Biochemist: The target is bacterial 6-carboxy-5,6,7,8-tetrahydropterin synthase: MNSRYRVTRTVHFCYGHRLLGHPGRCRHLHGHSARAEITLAADGLDALGMVADFGEIQRAADAFIDAELDHNLLLQAGDPVLPTLQEAGERVFVMEAPPTAENIARLICERLRGAGLPVVEVAVWEGEASCARYRPA

The starting nanobody, numbered sequentially along its chain, is: QVQLQESGGGLVQAGGSLRLSCTTSGFTVSNLYLSWFRQAPGEEREFVGHIYARNGRTRYADSVKGRFTISRDNAKNTFYLQMNSLKTEDTAVYYCAAEKAGSFRDYWGQGTQVTVSS

Predicted starting complex, target first:
């Protein structure tokens, strides 16, 4: 990391998913209590001494996670269960990549960077013990 | 093959309105994020807002919130940026960009010029 200053915002959410082709229990639908740690960085500070306005960061990060991921099923495009869930009227967030913690971290990171935030890392924790981290190149 | 084409740019007086279009081809995807960006001469590309086509939810940069609205016409595979209460600082080339959620691949249009005169 070549940036001088870093700040992290934590956002809690829960999601269900499965990993198609997994040899163990993760190939079945199951859920996680999760949190995302979103780290922004800058070499200098703004006129108020901040990396970025936390209010603006909070609105973008919380809104994406709360609106799209929280209390939702994250399933891969082409998952055979999708037609059944759609027929039942269930909400689903469909991802092209497998909905692993690694790819969920990347998804959050890239959506926020695409919105103009200087995100340098996202960590997704599944419970208290397991973490996947994504850093854009 | 995904392709994006912006249109509707032009010259408008401050306080006026303009509607940009982004026509998409090569996919019929409910799982699409479509974003608008802008770039003024000598400046970095700036996020304006996006829409998630699956649920219609939008998000905007603070600089345009309340003035700009993003929408979709499902029948035409076209997305719109309605720009109201335009200011001279809104002058820029406007781009649309698209990503299928979680594909990690972006597609970009060529841009359309918006010029706001005082």
């Amino acid at each position: 990391m070549n940036s001088r200053y870093r700040v992290t915002r934590t956002v809690h959410f829960c999601y269900g998913h499965r990993l198609l082709g997994h040899p163990g229990r993760c190939r079945h639908l199951h859920g996680h209590s999760a949190r995302a740690e979103i780290t922004l960085a800058a070499d200098g500070l703004d006129a108020l001494g901040m990396v970025a306005d936390f209010g603006e960061i909070q609105r973008a990060a919380d809104a994406f996670i709360d609106a799209e991921l929280d209390h939702n099923l994250l399933l891969q495009a082409g998952d055979p269960v999708l037609p059944t869930l759609q027929e039942a009227g269930e909400r689903v967030f469909v991802m092209e990549a497998p909905p692993t913690a690694e790819n969920i971290a990347r998804l959050i990171c890239e959506r926020l960077r695409g919105a103009g935030l200087p995100v340098v890392e996202v960590a997704v924790w599944e419970g208290e013990a397991s973490c996947a981290r994504y850093r854009p190149a | 093959q995904v392709q994006l084409q912006e249109s509707g740019g032009g010259l408008v007086q401050a306080g006026g309105s303009l509607r940009l279009s982004c026509t998409t081809s090569g996919f019929t995807v409910s799982n699409l994020y479509l974003s608008w960006f802008r770039q003024a001469p000598g400046e970095e590309r700036e996020f304006v807002g996006h829409i998630y086509a699956r649920n219609g939810r939008t998000r905007y940069a603070d600089s345009v919130k309340g003035r700009f609205t993003i929408s979709r016409d499902n029948a035409k595979n076209t997305f719109y940026l309605q720009m109201n209460s335009l200011k001279t600082e809104d002058t820029a080339v406007y781009y649309c960009a698209a990503e299928k959620a979680g594909s990690f691949r972006d597609y970009w249009g060529q841009g359309t010029q918006v010029t706001v005169s005082s």

Structural biologist: Every structure and binding effect we discuss is a prediction, not a measurement.

Biochemist: What happens in round one, with E99L+A101S in the binder's CDR3?

Structural biologist: Predicted affinity rises, and this becomes the reference, the design to beat. Binder E99 forms a salt bridge with target R111 but lies near the like-charged E110. Leucine rests against both, plausibly relieving repulsion. Binder A101 contacts target F93 and the E96 backbone, whereas serine only grazes the surface. The pose also shifts, and binder G102 takes over the backbone hydrogen bond to E96. This round alone cannot apportion the credit.

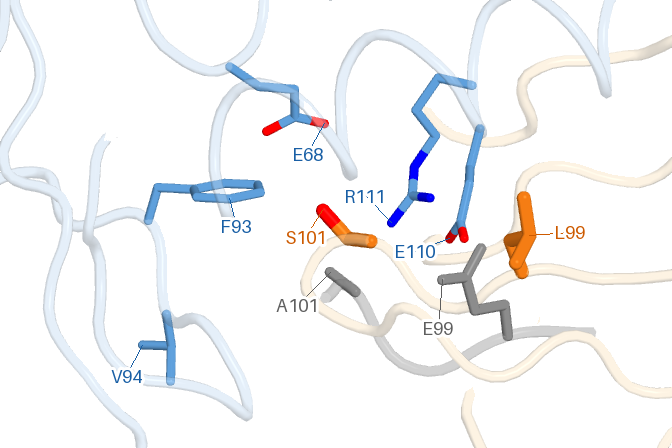
E99L+A101S is shown with old side chains in gray, new ones in orange, and target E68, F93, V94, E110 and R111 in blue. Throughout, dashed lines are the polar contacts of just the one model drawn; a bond that most other predictions lack is treated as absent in the text.

Biochemist: Round two pairs CDR1 and CDR3 changes, S35E+S103K. How does it fare?

Structural biologist: Predicted binding is greatly reduced, so neither is kept. In the reference, binder S35 hydrogen-bonds to the backbone of target G114, and binder S103 to target E96 and R111. The variant cannot be placed reliably, so I can only infer that long, charged side chains fit poorly at one or both sites.

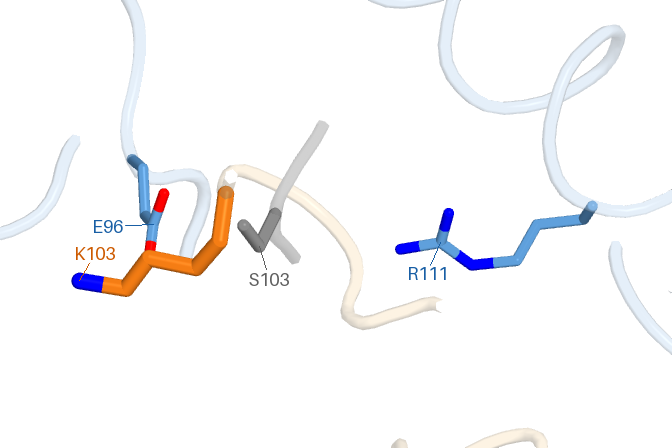
S103K is laid onto the reference pose beside target E96 and R111.

Biochemist: And R54G+L99R in round three?

Structural biologist: That pair is predicted to be severely damaging and is dropped. Glycine removes the CDR2 side chain that pairs with target E68, while arginine at binder position 99 would bring positive charge beside target R111. Either could hurt, and there is no trustworthy pose to examine.

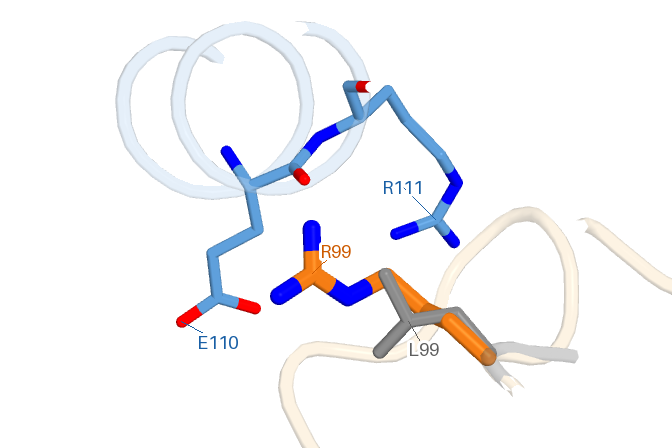
L99R is overlaid on the reference pose near target E110 and R111.

Biochemist: Round four is F104T alone. What follows?

Structural biologist: Predicted affinity falls sharply, and the reference stands. This CDR3 phenylalanine lies against target A97 and the helical residues N103, R106 and L107. The variant's placement is uncertain, but a small, polar threonine probably cannot cover that patch as the ring does.

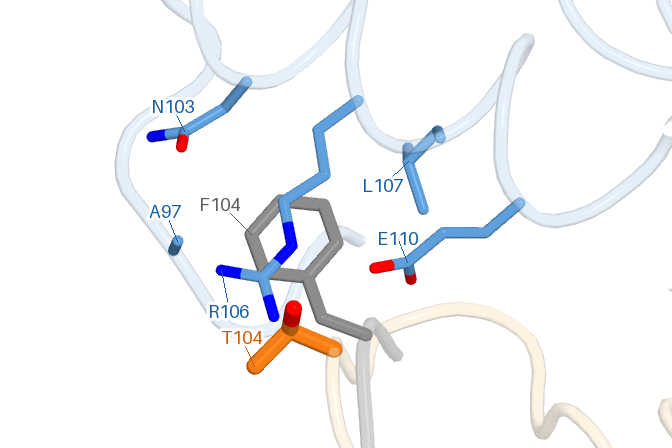
F104T is superimposed on the reference pose among target A97, N103, R106, L107 and E110.

Biochemist: What about L99E in round five?

Structural biologist: It is predicted to bind far more weakly, so leucine stays. This undoes half of round one and isolates position 99: with S101 present, leucine is much preferred. No dependable pose emerges, but nonpolar contact along the stems of target E110 and R111 seems to suit this site better than a charge, which would repel one of them whatever its sign.

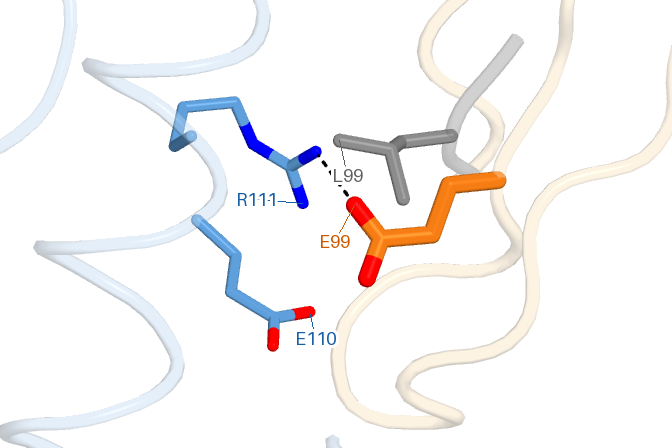
L99E appears beside target E110 and R111.

Biochemist: How does G102I, also in CDR3, do in round six?

Structural biologist: It is predicted to be very damaging and is not carried forward. Binder G102 makes a backbone-to-backbone hydrogen bond with target E96. A branched side chain may obstruct that close approach or restrict the loop's shape, though the variant gives no clear pose to confirm either.

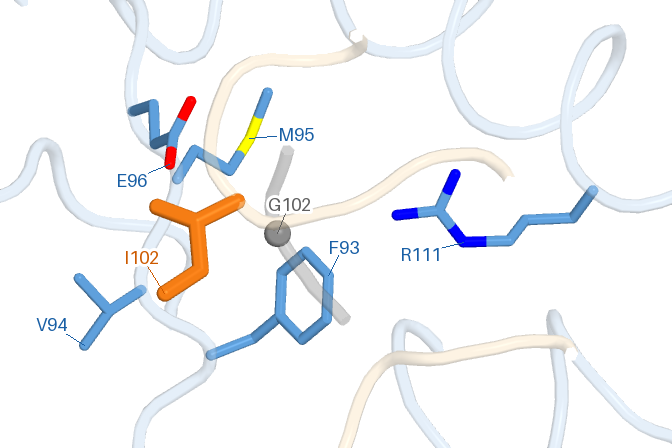
G102I is laid onto the reference pose near target F93, V94, M95, E96 and R111.

Biochemist: Round seven brings H50V+R59W in CDR2. What is the result?

Structural biologist: Predicted binding is reduced, and the reference holds. Valine keeps binder H50's contact with target A115 but loses its hydrogen bond to the G114 backbone. Binder R59 forms a salt bridge with target E56 and hydrogen-bonds to the A115 backbone; tryptophan instead leans on E56, A60 and the target's own R59. Both changes trade polar bonds for packing, which may explain the decline.

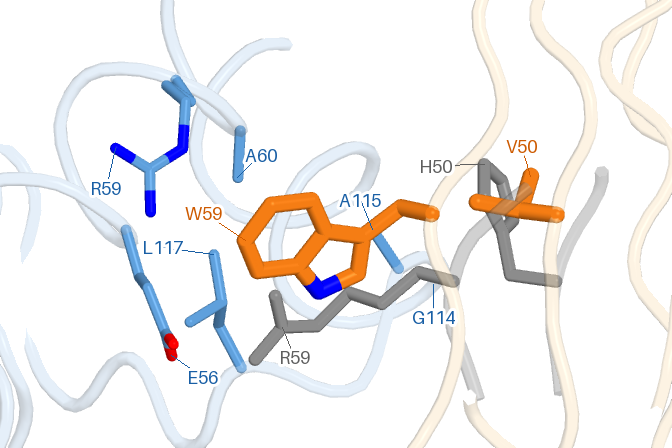
H50V+R59W is shown with target E56, R59, A60, G114, A115 and L117.

Biochemist: What does L32I+S101A do in round eight?

Structural biologist: The variant is predicted to bind more tightly and becomes the reference. Restored binder A101 sits against target F93, which serine only brushes, and a methyl group plausibly suits that aromatic neighbor. Position 32, in CDR1, makes no lasting target contact with either side chain. It could act indirectly, so I cannot credit alanine alone.

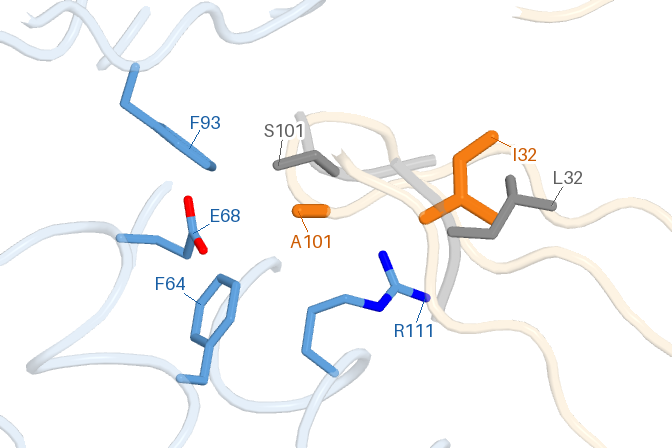
L32I+S101A is shown with target F64, E68, F93 and R111.

Biochemist: And round nine, S35D+G102D?

Structural biologist: Predicted affinity falls steeply, so both are discarded. In the reference, binder S35 lightly touches target G114, and binder G102 bonds to the E96 backbone. The new pose is unresolved. Aspartate at 102 would add bulk, as isoleucine does, plus negative charge near target E96, but S35D may contribute too.

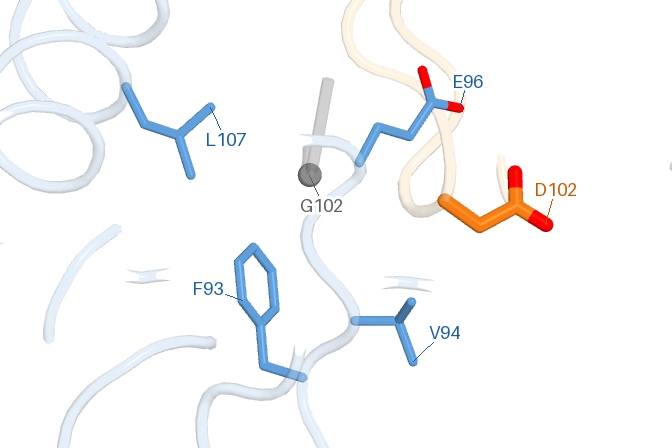
G102D is overlaid on the reference pose beside target F93, V94, E96 and L107.

Biochemist: Round ten is R54H. How does it compare?

Structural biologist: It is predicted to bind more weakly, and arginine stays. Histidine touches target A67 instead of forming a salt bridge with E68. Binder Y52 also loses its hold on E68, and binder A101 leaves target F93. Binder Y33 and H50 gain hydrogen bonds, apparently without making up the difference. Arginine's reach and charge probably matter here.

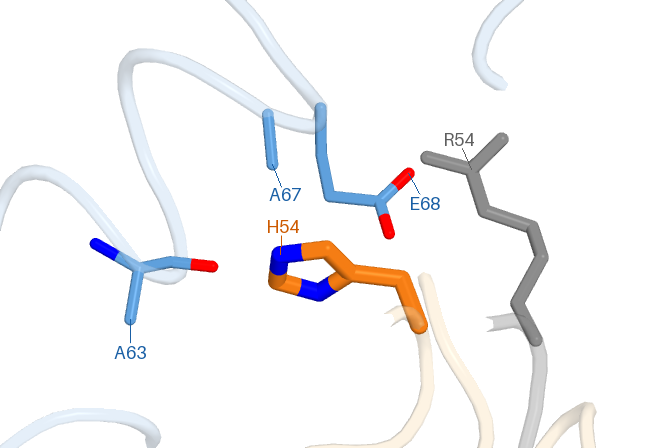
R54H is drawn with target A63, A67 and E68.

Biochemist: What comes of R57Y, in the same loop, in round eleven?

Structural biologist: This change is predicted to be advantageous and joins the reference. Binder R57 has no persistent partner at this stage, whereas tyrosine lies against target R59, A60 and A63. The small alanines likely leave a helical surface that a ring can cover. Binder H50 also gains a hydrogen bond to the target G114 backbone, and binder R54 settles against target E68.

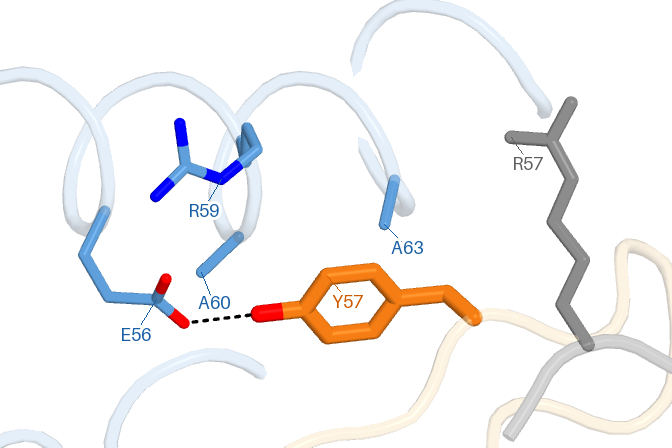
R57Y appears alongside target E56, R59, A60 and A63.

Biochemist: How about F104P in round twelve?

Structural biologist: Predicted binding is much reduced, so phenylalanine remains. Proline only skims target R106 and E110, giving up the ring's packing across A97, N103, R106 and L107. Binder D62 also ends up near the like-charged target E56. Together with threonine's result, this suggests that position 104 needs a large hydrophobic side chain.

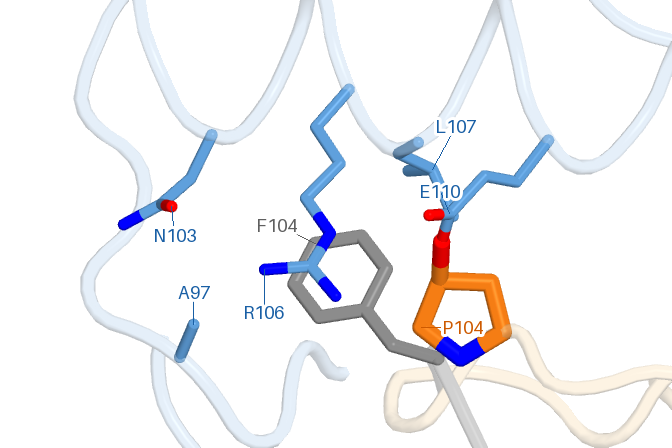
F104P is shown among target A97, N103, R106, L107 and E110.

Biochemist: Round thirteen combines S35Q+R59H. What is the effect?

Structural biologist: The combination is predicted to be highly damaging and is set aside. Glutamine retains serine's hydrogen bond to the target G114 backbone, but binder H50 loses its own, perhaps through crowding. Histidine at binder position 59 hydrogen-bonds to target E56 and A115, yet lacks arginine's salt bridge and its reach to G116 and L117. The two effects cannot be separated.

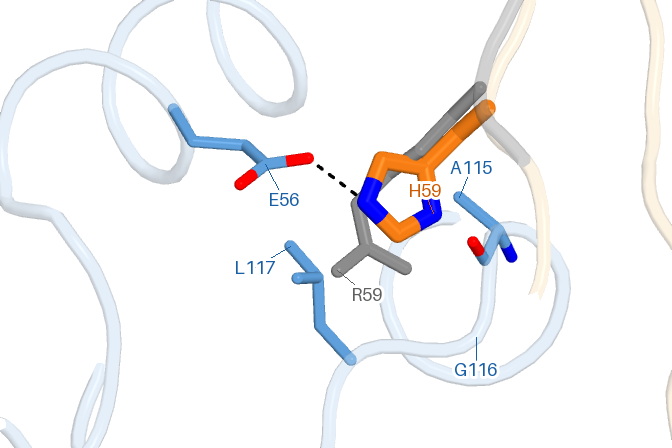
R59H is drawn with target E56, A115, G116 and L117.

Biochemist: And H50Q in round fourteen?

Structural biologist: Predicted affinity falls a long way, and histidine is retained. Like histidine, glutamine hydrogen-bonds to the target G114 backbone and touches A115. It no longer nestles against G114, however, and binder S35 loses its bond there. Positions 35 and 50 may depend on each other, but these modest differences do not fully explain so large a fall.

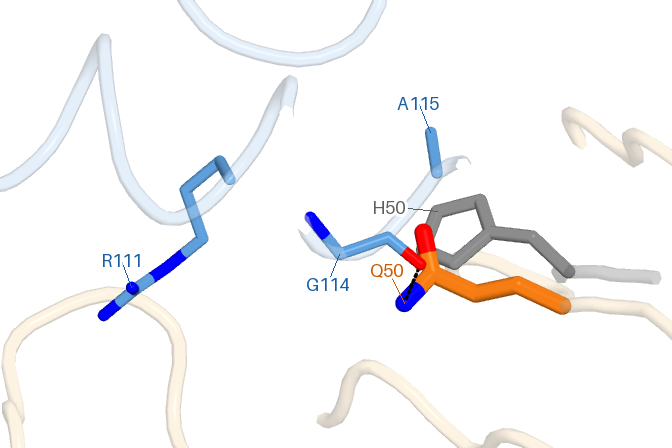
H50Q appears with target R111, G114 and A115.

Biochemist: What does Y57P+S103T give in round fifteen?

Structural biologist: It is predicted to bind much more weakly, leaving the reference in place. Proline gives up tyrosine's coverage of the target helix, keeping only a faint touch on A63. Threonine preserves binder S103's packing against target E96 and its backbone bond to target R111, but loses the hydrogen bond to E96. Either loss could matter.

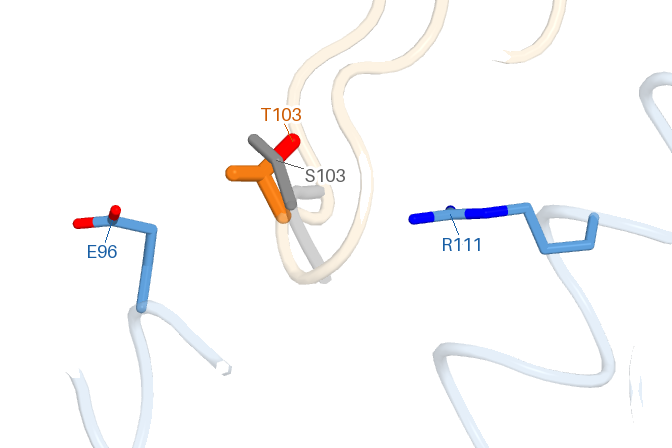
S103T is shown beside target E96 and R111.

Biochemist: Which design comes out best overall?

Structural biologist: The one from round eleven, predicted to bind far more tightly than the start, with a confidently modelled interface. It carries L32I+R57Y+E99L, position 101 having returned to alanine. Its sequence is: QVQLQESGGGLVQAGGSLRLSCTTSGFTVSNIYLSWFRQAPGEEREFVGHIYARNGYTRYADSVKGRFTISRDNAKNTFYLQMNSLKTEDTAVYYCAALKAGSFRDYWGQGTQVTVSS

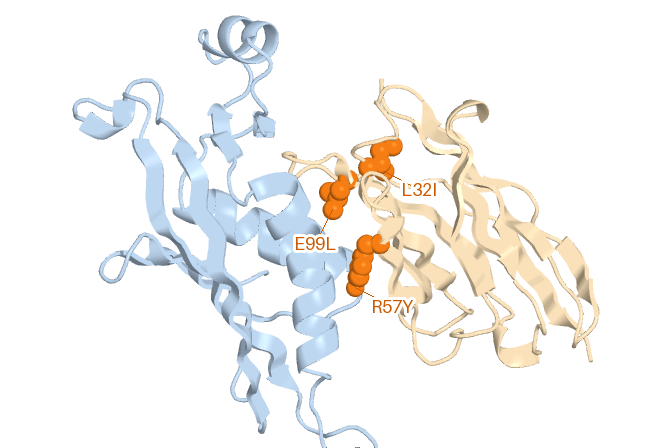
The whole final complex shows the target in pale blue and the binder in pale orange, with side chains that differ from the start as orange spheres.

Biochemist: So what does this target want from a binder?

Structural biologist: In CDR3, the predictions favor nonpolar packing: leucine at 99 against target R111, a large ring at 104 over the patch around target L107, and perhaps alanine at 101 beside target F93. Small binder residues G102 and S103 hydrogen-bond to target E96.

In CDR2, they favor arginines at 54 and 59 to pair with target E68 and E56, and tyrosine at 57 across target A60 and A63. Binder H50, together with S35 in CDR1, supplies hydrogen bonds to the target G114 backbone.

They disfavor charge at binder position 99, bulk at 102, a small side chain at 104, and replacing H50 or either of those arginines. Larger side chains at 35 and 103, and proline at 57, also look unfavorable, although that evidence comes only from paired changes.